Nanobody substitutions against a Rhodococcus monooxygenase

The target was a monooxygenase from Rhodococcus.

Target sequence: MTTLFVLDVPENTAIAAVAGQDSAVEIDRIGPYFRIRSAGEIVIDRRATGCRHAVWYSGVAGLHRSRILQWDKDAMRVDAL

Starting nanobody (VHH), numbered sequentially along the chain: QVQLQESGGGLVMTGGSLRLSCAVSGRIHTILAMAWFRQAPGKEREFVSGMWLPLSTTYSADSVKDRFTISRDKTKNTVYLQMNSLKPEDTAVYYCAAGTSSYEYAVVKEEEYKYWGQGTQVTVSS

The predicted pose of the binder on its target:
């Protein structure tokens, strides 16, 4: 499964919430992280999150067997290796 | 920019069930919490049940927690309140609300909700 970790702090909550609007995405907590998982690609629209520039580009705490295909002003796209 | 529309209210006998729906439209991406509040005649509006959307974590007032269930359908952008074992004291106008707070504890706090529906009447007769 595609797996993205985002630190569970208020600044990052919108990232998790936008990711979780996709019905294929499951989110839980593990340690200090939101663990965001999908059988397919995870796509997060930046504008939808409302994140400031610094928050957006520091939002990824880790990946598991996954790669970032896009991470720019428009979106973050993560897929399985 | 966010619009909420409740439906499903009506008249029901004591012990009956109703399911309320709240359809969400507009710029929904900023919404981090959704909840149901109710206001009976002559009383202050009170929290009923809510959901913190990032993890779908639910909260309910003690008076309803074993009878009412909040849920959502992500594909329809709709939140539901399943109300079972209804009592006359559940008679109220039920409001759907949506909030933008990044803090999970804000789910139960009326002042943290920015968007409100117009309400739907629930009347429980004996």
């Amino acid at each position: 499964m595609t797996t993205l970790f985002v630190l569970d702090v208020p600044e990052n909550t919108a990232i998790a919430a936008v990711a979780g609007q996709d019905s294929a995405v499951e989110i839980d907590r593990i340690g200090p992280y939101f663990r965001i998982r999908s059988a397919g690609e995870i796509v997060i629209d930046r504008r939808a999150t409302g994140c400031r520039h610094a928050v957006w580009y520091s939002g990824v705490a880790g990946l598991h067997r996954s790669r970032i295909l896009q991470w720019d002003k428009d979106a973050m796209r993560v897929d399985a290796l | 920019q966010v619009q909420l529309q409740e439906s499903g209210g009506g008249l029901v006998m004591t012990g009956g069930s109703l399911r309320l729906s709240c359809a969400v439209s507009g710029r929904i991406h900023t919404i981090l919490a959704m909840a149901w509040f109710r206001q009976a005649p002559g009383k202050e509006r009170e929290f009923v049940s809510g959901m913190w959307l990032p993890l779908s974590t639910t909260y309910s007032a003690d008076s309803v927690k074993d009878r009412f269930t909040i849920s959502r359908d992500k594909t329809k952008n709709t939140v539901y309140l399943q109300m079972n074992s209804l009592k006359p004291e559940d008679t109220a106008v039920y409001y759907c609300a949506a909030g933008t707070s990044s803090y999970e504890y804000a789910v139960v706090k009326e002042e943290e909700y920015k968007y409100w529906g117009q309400g739907t009447q629930v009347t429980v007769s004996s």

Every structure and outcome described here came from computational prediction, and none was measured in an experiment.

1. The candidate L32H/W52Y/S102D was predicted to bind far more weakly than the starting nanobody, which remained the parent sequence. In the parent, binder L32 in CDR1 lay against target T13, and binder W52 in CDR2 against target T13 and F34. Binder S102 in CDR3 touched target P10 and hydrogen-bonded to its backbone, while its own backbone bonded to target T13. The candidate could not be placed reliably on the target. Making positions 32 and 52 more polar may have weakened the packing around T13, but the effects of the three substitutions could not be separated.

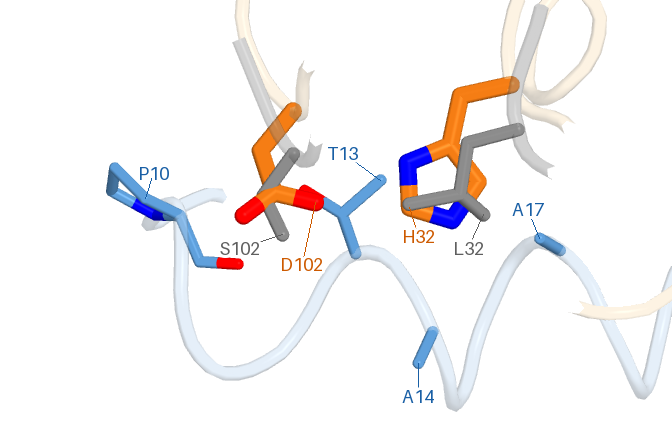
Binder S102D and L32H beside target P10, T13, A14 and A17, with old side chains in gray, new ones in orange and target residues in blue. These views use one predicted model apiece and draw its polar contacts as dashes; the description keeps to bonds found in a majority of the models.

2. With L32M/L55V/S102D, predicted affinity was higher, and this candidate became the parent sequence. The longer M32 kept the contact with target T13 and also reached A14 and A17 on the same helical surface. V55 in CDR2 occupied the strand patch that leucine had covered, formed by target I27, D28, R29 and F34. D102 gave up the serine's hydrogen bond to target P10, but rested against P10 and T13 and kept its backbone bond to T13. Elsewhere, binder P54 gained contact with target F34 as binder W52 lost it, and binder H29 lost a hydrogen bond to target Q21. This comparison alone did not show which substitution was responsible for the gain.

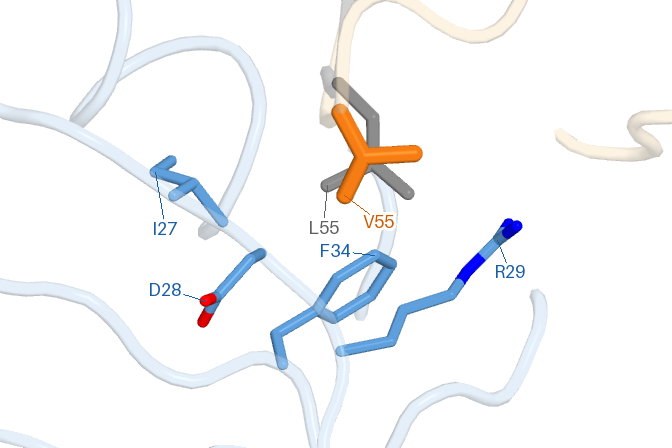
Binder L55V among target I27, D28, R29 and F34.

3. M32N/P54G/T57Y came out far behind in the prediction and was dropped. The parent used M32 to cover target T13, A14 and A17, and P54 in CDR2 to meet target F34, while T57 in the same loop only grazed target R29. No dependable binding geometry emerged for the candidate. Asparagine put a polar amide where a nonpolar side chain had been, glycine removed the proline ring and its restraint on the backbone, and tyrosine added bulk. Any of these could have contributed.

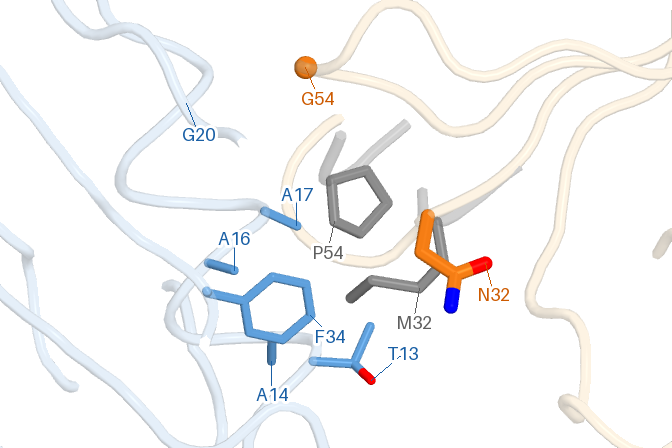
Binder M32N and P54G, overlaid on the parent's pose, with target T13, A14, A16, A17, G20 and F34.

4. The single substitution P54Y was predicted to impair binding severely, so proline stayed. Its compact ring had rested against target F34, whereas the tyrosine candidate had no well-defined position on the target. An aromatic residue can look like a natural partner for phenylalanine, but it needs room and a suitable angle of approach. Tyrosine may have been too large here, and losing proline may also have changed the shape of CDR2.

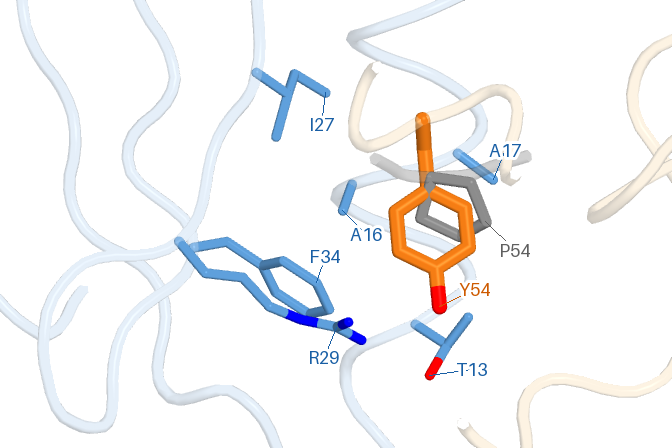
Binder P54Y with target T13, A16, A17, I27, R29 and F34.

5. P54K/V55I/E104D underperformed in silico by a wide margin and was not kept. In the parent, binder P54 and V55 shared target F34, V55 also covered target I27, D28 and R29, and E104 in CDR3 formed a salt bridge with that same R29. The candidate's complex was too uncertain for its contacts to be read. Lysine brought a charge to a nonpolar contact, isoleucine enlarged the neighboring side chain, and aspartate shortened the reach of the acid. All were plausible costs, though their shares were unknown.

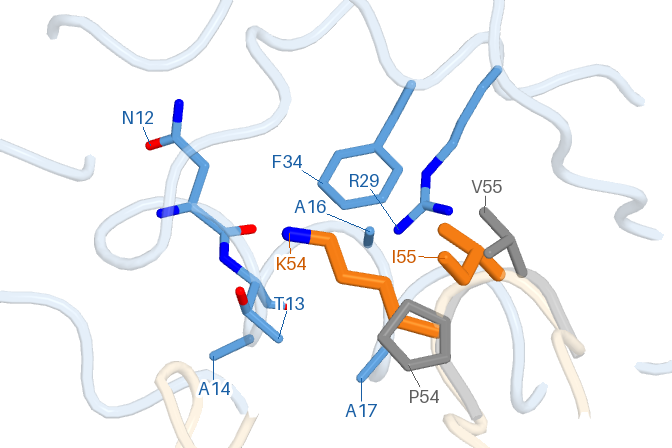
Binder V55I and P54K, overlaid on the parent's pose, near target residues including T13, A16, A17, R29 and F34.

6. Y103R left predicted affinity essentially unchanged, and the parent sequence kept its tyrosine. At this CDR3 position, arginine lay against target P10 just as tyrosine had. Target T13 lost its contact with binder M32 and its hydrogen bond from the backbone of binder D102, without an evident net penalty. The contact with P10 therefore seemed not to require an aromatic ring, perhaps because the aliphatic part of arginine offered a comparable surface.

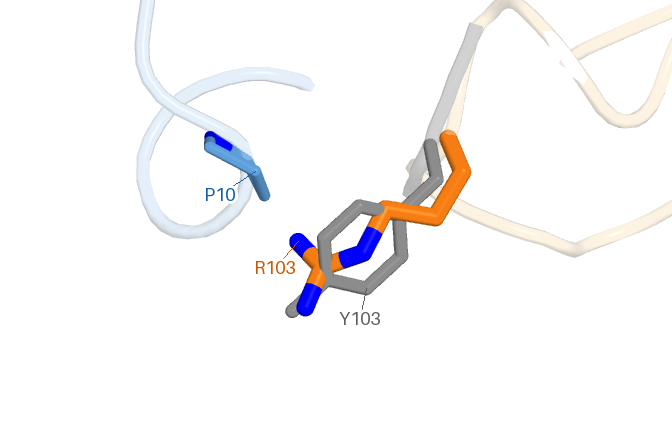
Binder Y103R next to target P10.

7. For I28S/D102E/E104S, predicted affinity was much lower, and the parent sequence stood. Binder I28 in CDR1 had made only glancing contact with target Q21. The CDR3 residues were more involved, with D102 set against target P10 and T13 and E104 paired with target R29. The prediction did not settle on a credible complex. Serine at 104 could not preserve a salt bridge, which made it a reasonable suspect, but the longer acid at 102 and the change at 28 were not ruled out.

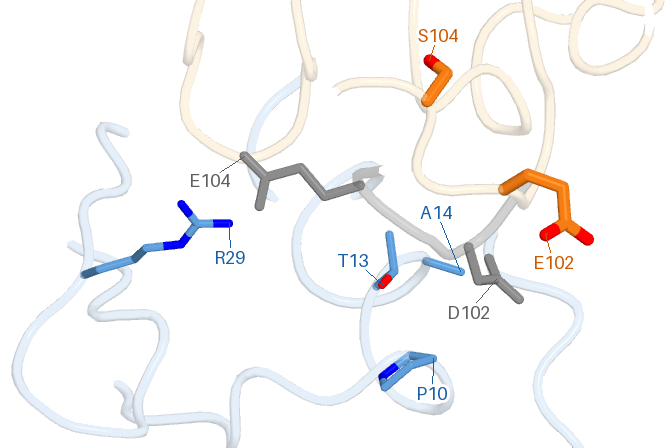
Binder D102E and E104S, overlaid on the parent's pose, with target P10, T13, A14 and R29.

8. The candidate I28L/W52D/D102Y was predicted to bind much more weakly and was set aside. Binder W52 and D102 had both contacted target T13, with D102 also meeting P10, while binder I28 sat at the margin near target Q21. How the new residues would sit remained unresolved. Replacing a broad indole with a small acid probably removed useful packing, and tyrosine at 102 may have crowded the target's helical surface. Like candidate 1, this one lost W52 along with other residues, so it only suggested that the tryptophan mattered.

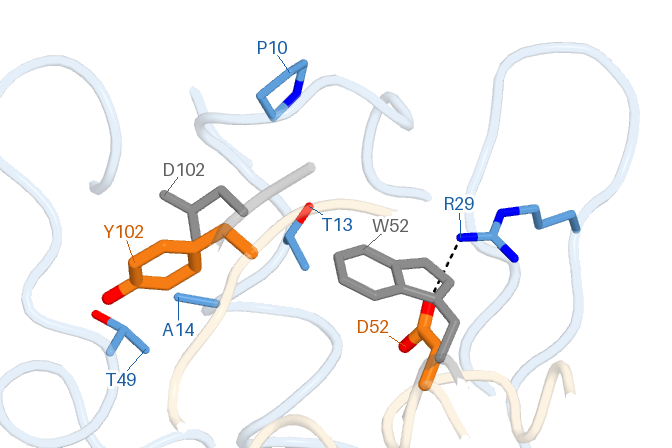
Binder D102Y and W52D with target P10, T13, A14, R29 and T49.

9. On its own, V55I came out behind in the prediction, and valine was retained. Isoleucine touched the same target residues, I27, D28, R29 and F34, but the adjacent binder P54 lost its contact with F34. Valine and isoleucine are both nonpolar and branched at the beta carbon, differing by a single methylene group. That extra volume may have held the loop slightly away from the target, at the expense of the neighboring proline.

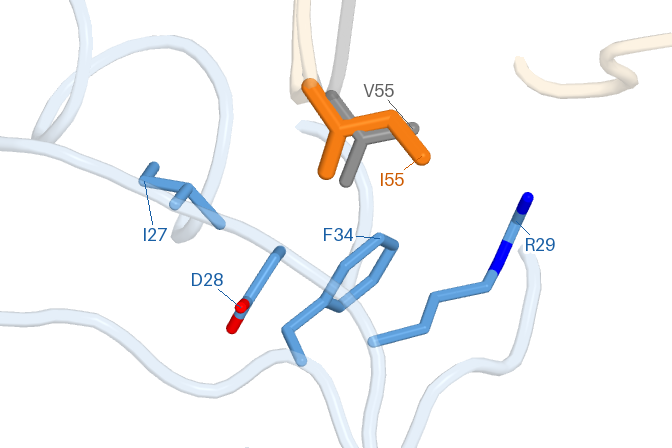
Binder V55I against target I27, D28, R29 and F34.

10. V55L, a return to the starting residue, underperformed heavily in silico and was not carried forward. Leucine still covered target I27, D28, R29 and F34, but the surrounding interface shifted. Binder P54 moved from target F34 to T13, and binder W52 regained F34. Binder M32 lost target T13, and the framework residue K74 lost its hydrogen bond to the backbone of target V25. Leucine's greater length and different branching apparently changed how the nanobody was seated. Because this reversal isolated position 55, it supported L55V as an important part of the gain in candidate 2.

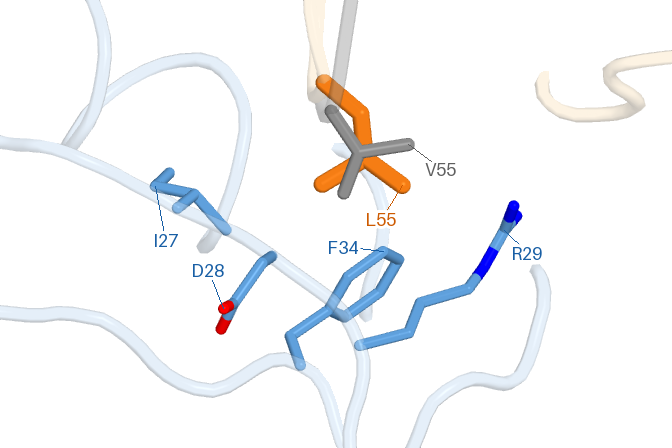
Binder V55L with target I27, D28, R29 and F34.

11. Predicted affinity fell sharply with V55D, leaving the parent sequence in place. Valine had fitted against the strand patch that includes target I27 and F34, and the aspartate candidate gave no trustworthy arrangement of the two proteins. The nearby target R29 might have seemed a partner for an acid. More likely, the cost of stripping water from a carboxylate beside nonpolar side chains outweighed any such attraction.

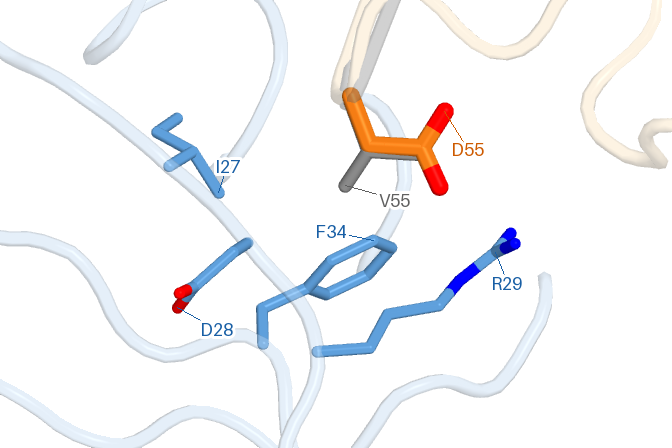
Binder V55D, overlaid on the parent's pose, with target I27, D28, R29 and F34.

12. P54L was predicted to impair binding and was not adopted. Leucine kept the contact with target F34 and extended to target A16 and A17. In CDR1, however, binder M32 lost target T13 and A14, and binder H29 exchanged target A48 for Q21. The larger side chain thus seemed to gain local packing at the price of a poorer fit elsewhere. The loss of proline's backbone restraint may have added to the cost.

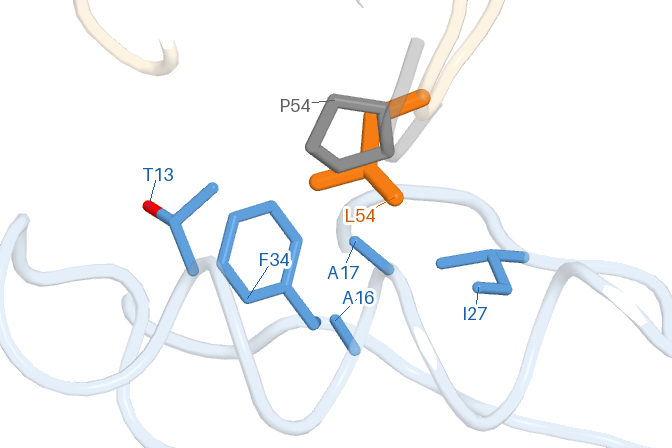
Binder P54L near target T13, A16, A17, I27 and F34.

13. The P54A candidate was predicted to bind more weakly than the parent sequence, which again kept its proline. Alanine still touched target F34, and binder W52 picked up contacts with target R29 and F34, so the contacts did not explain the decline. Since a smaller side chain had now fallen short as well as larger ones, size alone was an unlikely explanation. Proline's ring may have helped hold CDR2 in a shape suited to this surface.

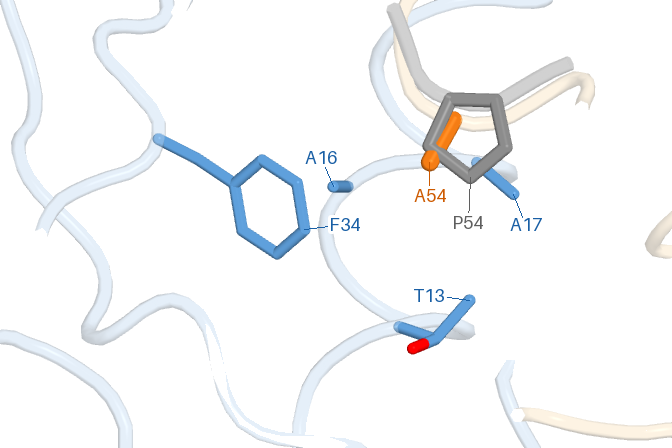
Binder P54A beside target T13, A16, A17 and F34.

14. P54N came out far behind the parent sequence in the prediction and was discarded. A polar amide replaced the ring that had met target F34, and the binding mode became too uncertain to interpret. Among the single substitutions at this position, nonpolar alanine and leucine cost less than asparagine or the bulky, hydroxyl-bearing tyrosine. That pattern was consistent with a site that favored a compact nonpolar residue, and proline's constrained backbone most of all.

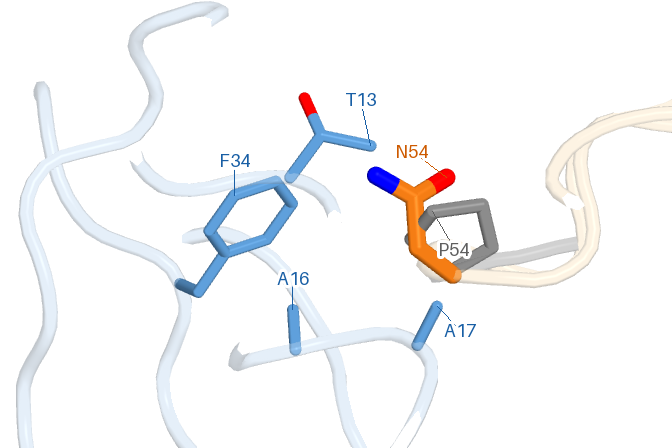
Binder P54N, overlaid on the parent's pose, with target T13, A16, A17 and F34.

15. I28L/H29I/M32G, all in CDR1, came out about level in the prediction and did not replace the parent sequence. L28 lost the slight contact that isoleucine had made with target Q21. I29 only brushed Q21, whereas histidine had rested on target A48, and G32 kept none of methionine's packing against target T13, A14 and A17. Meanwhile, binder T30 came into contact with target A14 and hydrogen-bonded to the backbone of target A48. These new interactions may have offset the losses, suggesting that CDR1 could meet the target in more than one way.

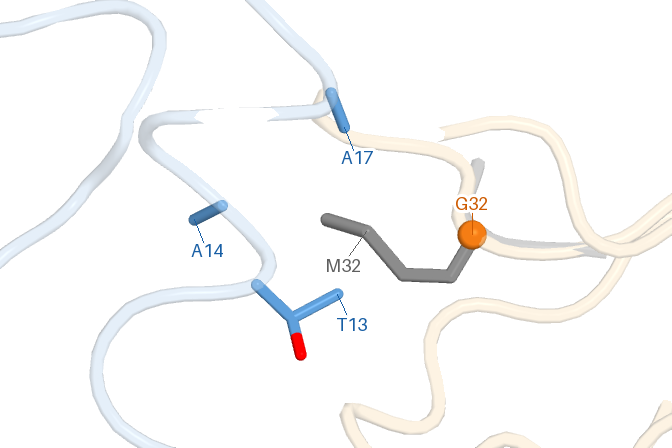
Binder M32G with target T13, A14 and A17.

16. The M32I candidate was predicted to bind more tightly and became the parent sequence. Isoleucine kept the contact with target T13 but did not reach A14 or A17 as methionine had, so broader packing at this position did not account for the gain. One possible reason was that a beta-branched side chain has fewer conformations to give up on binding than flexible methionine. It may also have supported the shape of CDR1.

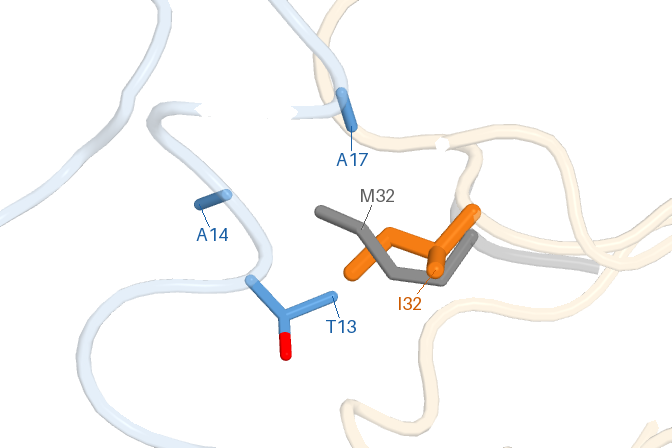
Binder M32I with target T13, A14 and A17.

The best design overall was candidate 16, which carried L32I/L55V/S102D relative to the starting nanobody. Its predicted affinity was far higher than that of the start, and its interface was modelled with confidence.

Final sequence: QVQLQESGGGLVMTGGSLRLSCAVSGRIHTIIAMAWFRQAPGKEREFVSGMWLPVSTTYSADSVKDRFTISRDKTKNTVYLQMNSLKPEDTAVYYCAAGTSDYEYAVVKEEEYKYWGQGTQVTVSS

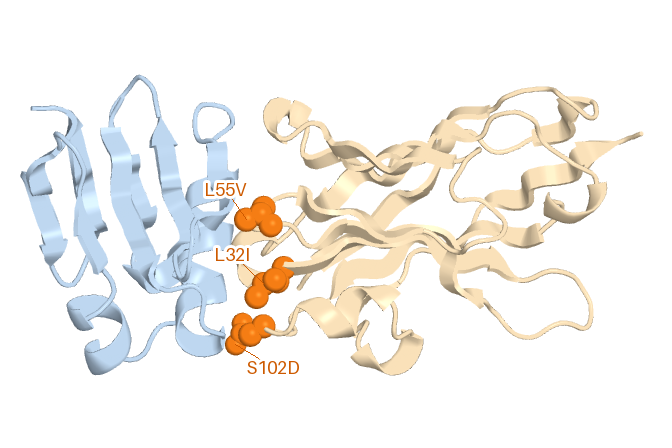
The whole final complex, with the target in pale blue, the binder in pale orange and side chains that differ from the start as orange spheres.

Against this target, the predictions favored a close, compact fit in CDR2. The clearest preferences were for binder V55 on the strand patch of target I27, D28, R29 and F34, and for binder P54 between target F34 and the helical A16 and A17. Slightly larger side chains or an acid were disfavored at 55, and every replacement tried at 54 lowered predicted affinity. At binder position 32, facing target T13, isoleucine was preferred to methionine, although CDR1 tolerated one substantial rearrangement.

The rest of the favored interface placed binder W52 on target T13, D102 on target P10 and T13, and E104 in a salt bridge with target R29. These positions were changed only in combinations, so keeping a large aromatic at 52, a short side chain at 102 and glutamate at 104 was a cautious reading of the predictions. Position 103 accepted either tyrosine or arginine against target P10. At the edge, binder H29 met target A48 and the backbone of binder I28 bonded to target Q21, while framework K74, which was never varied, bonded to the backbone of target G20 and V25. Above all, the predictions argued against adding bulk, polarity or charge at positions 54 and 55, and against choosing a side chain simply because it touched more of the target.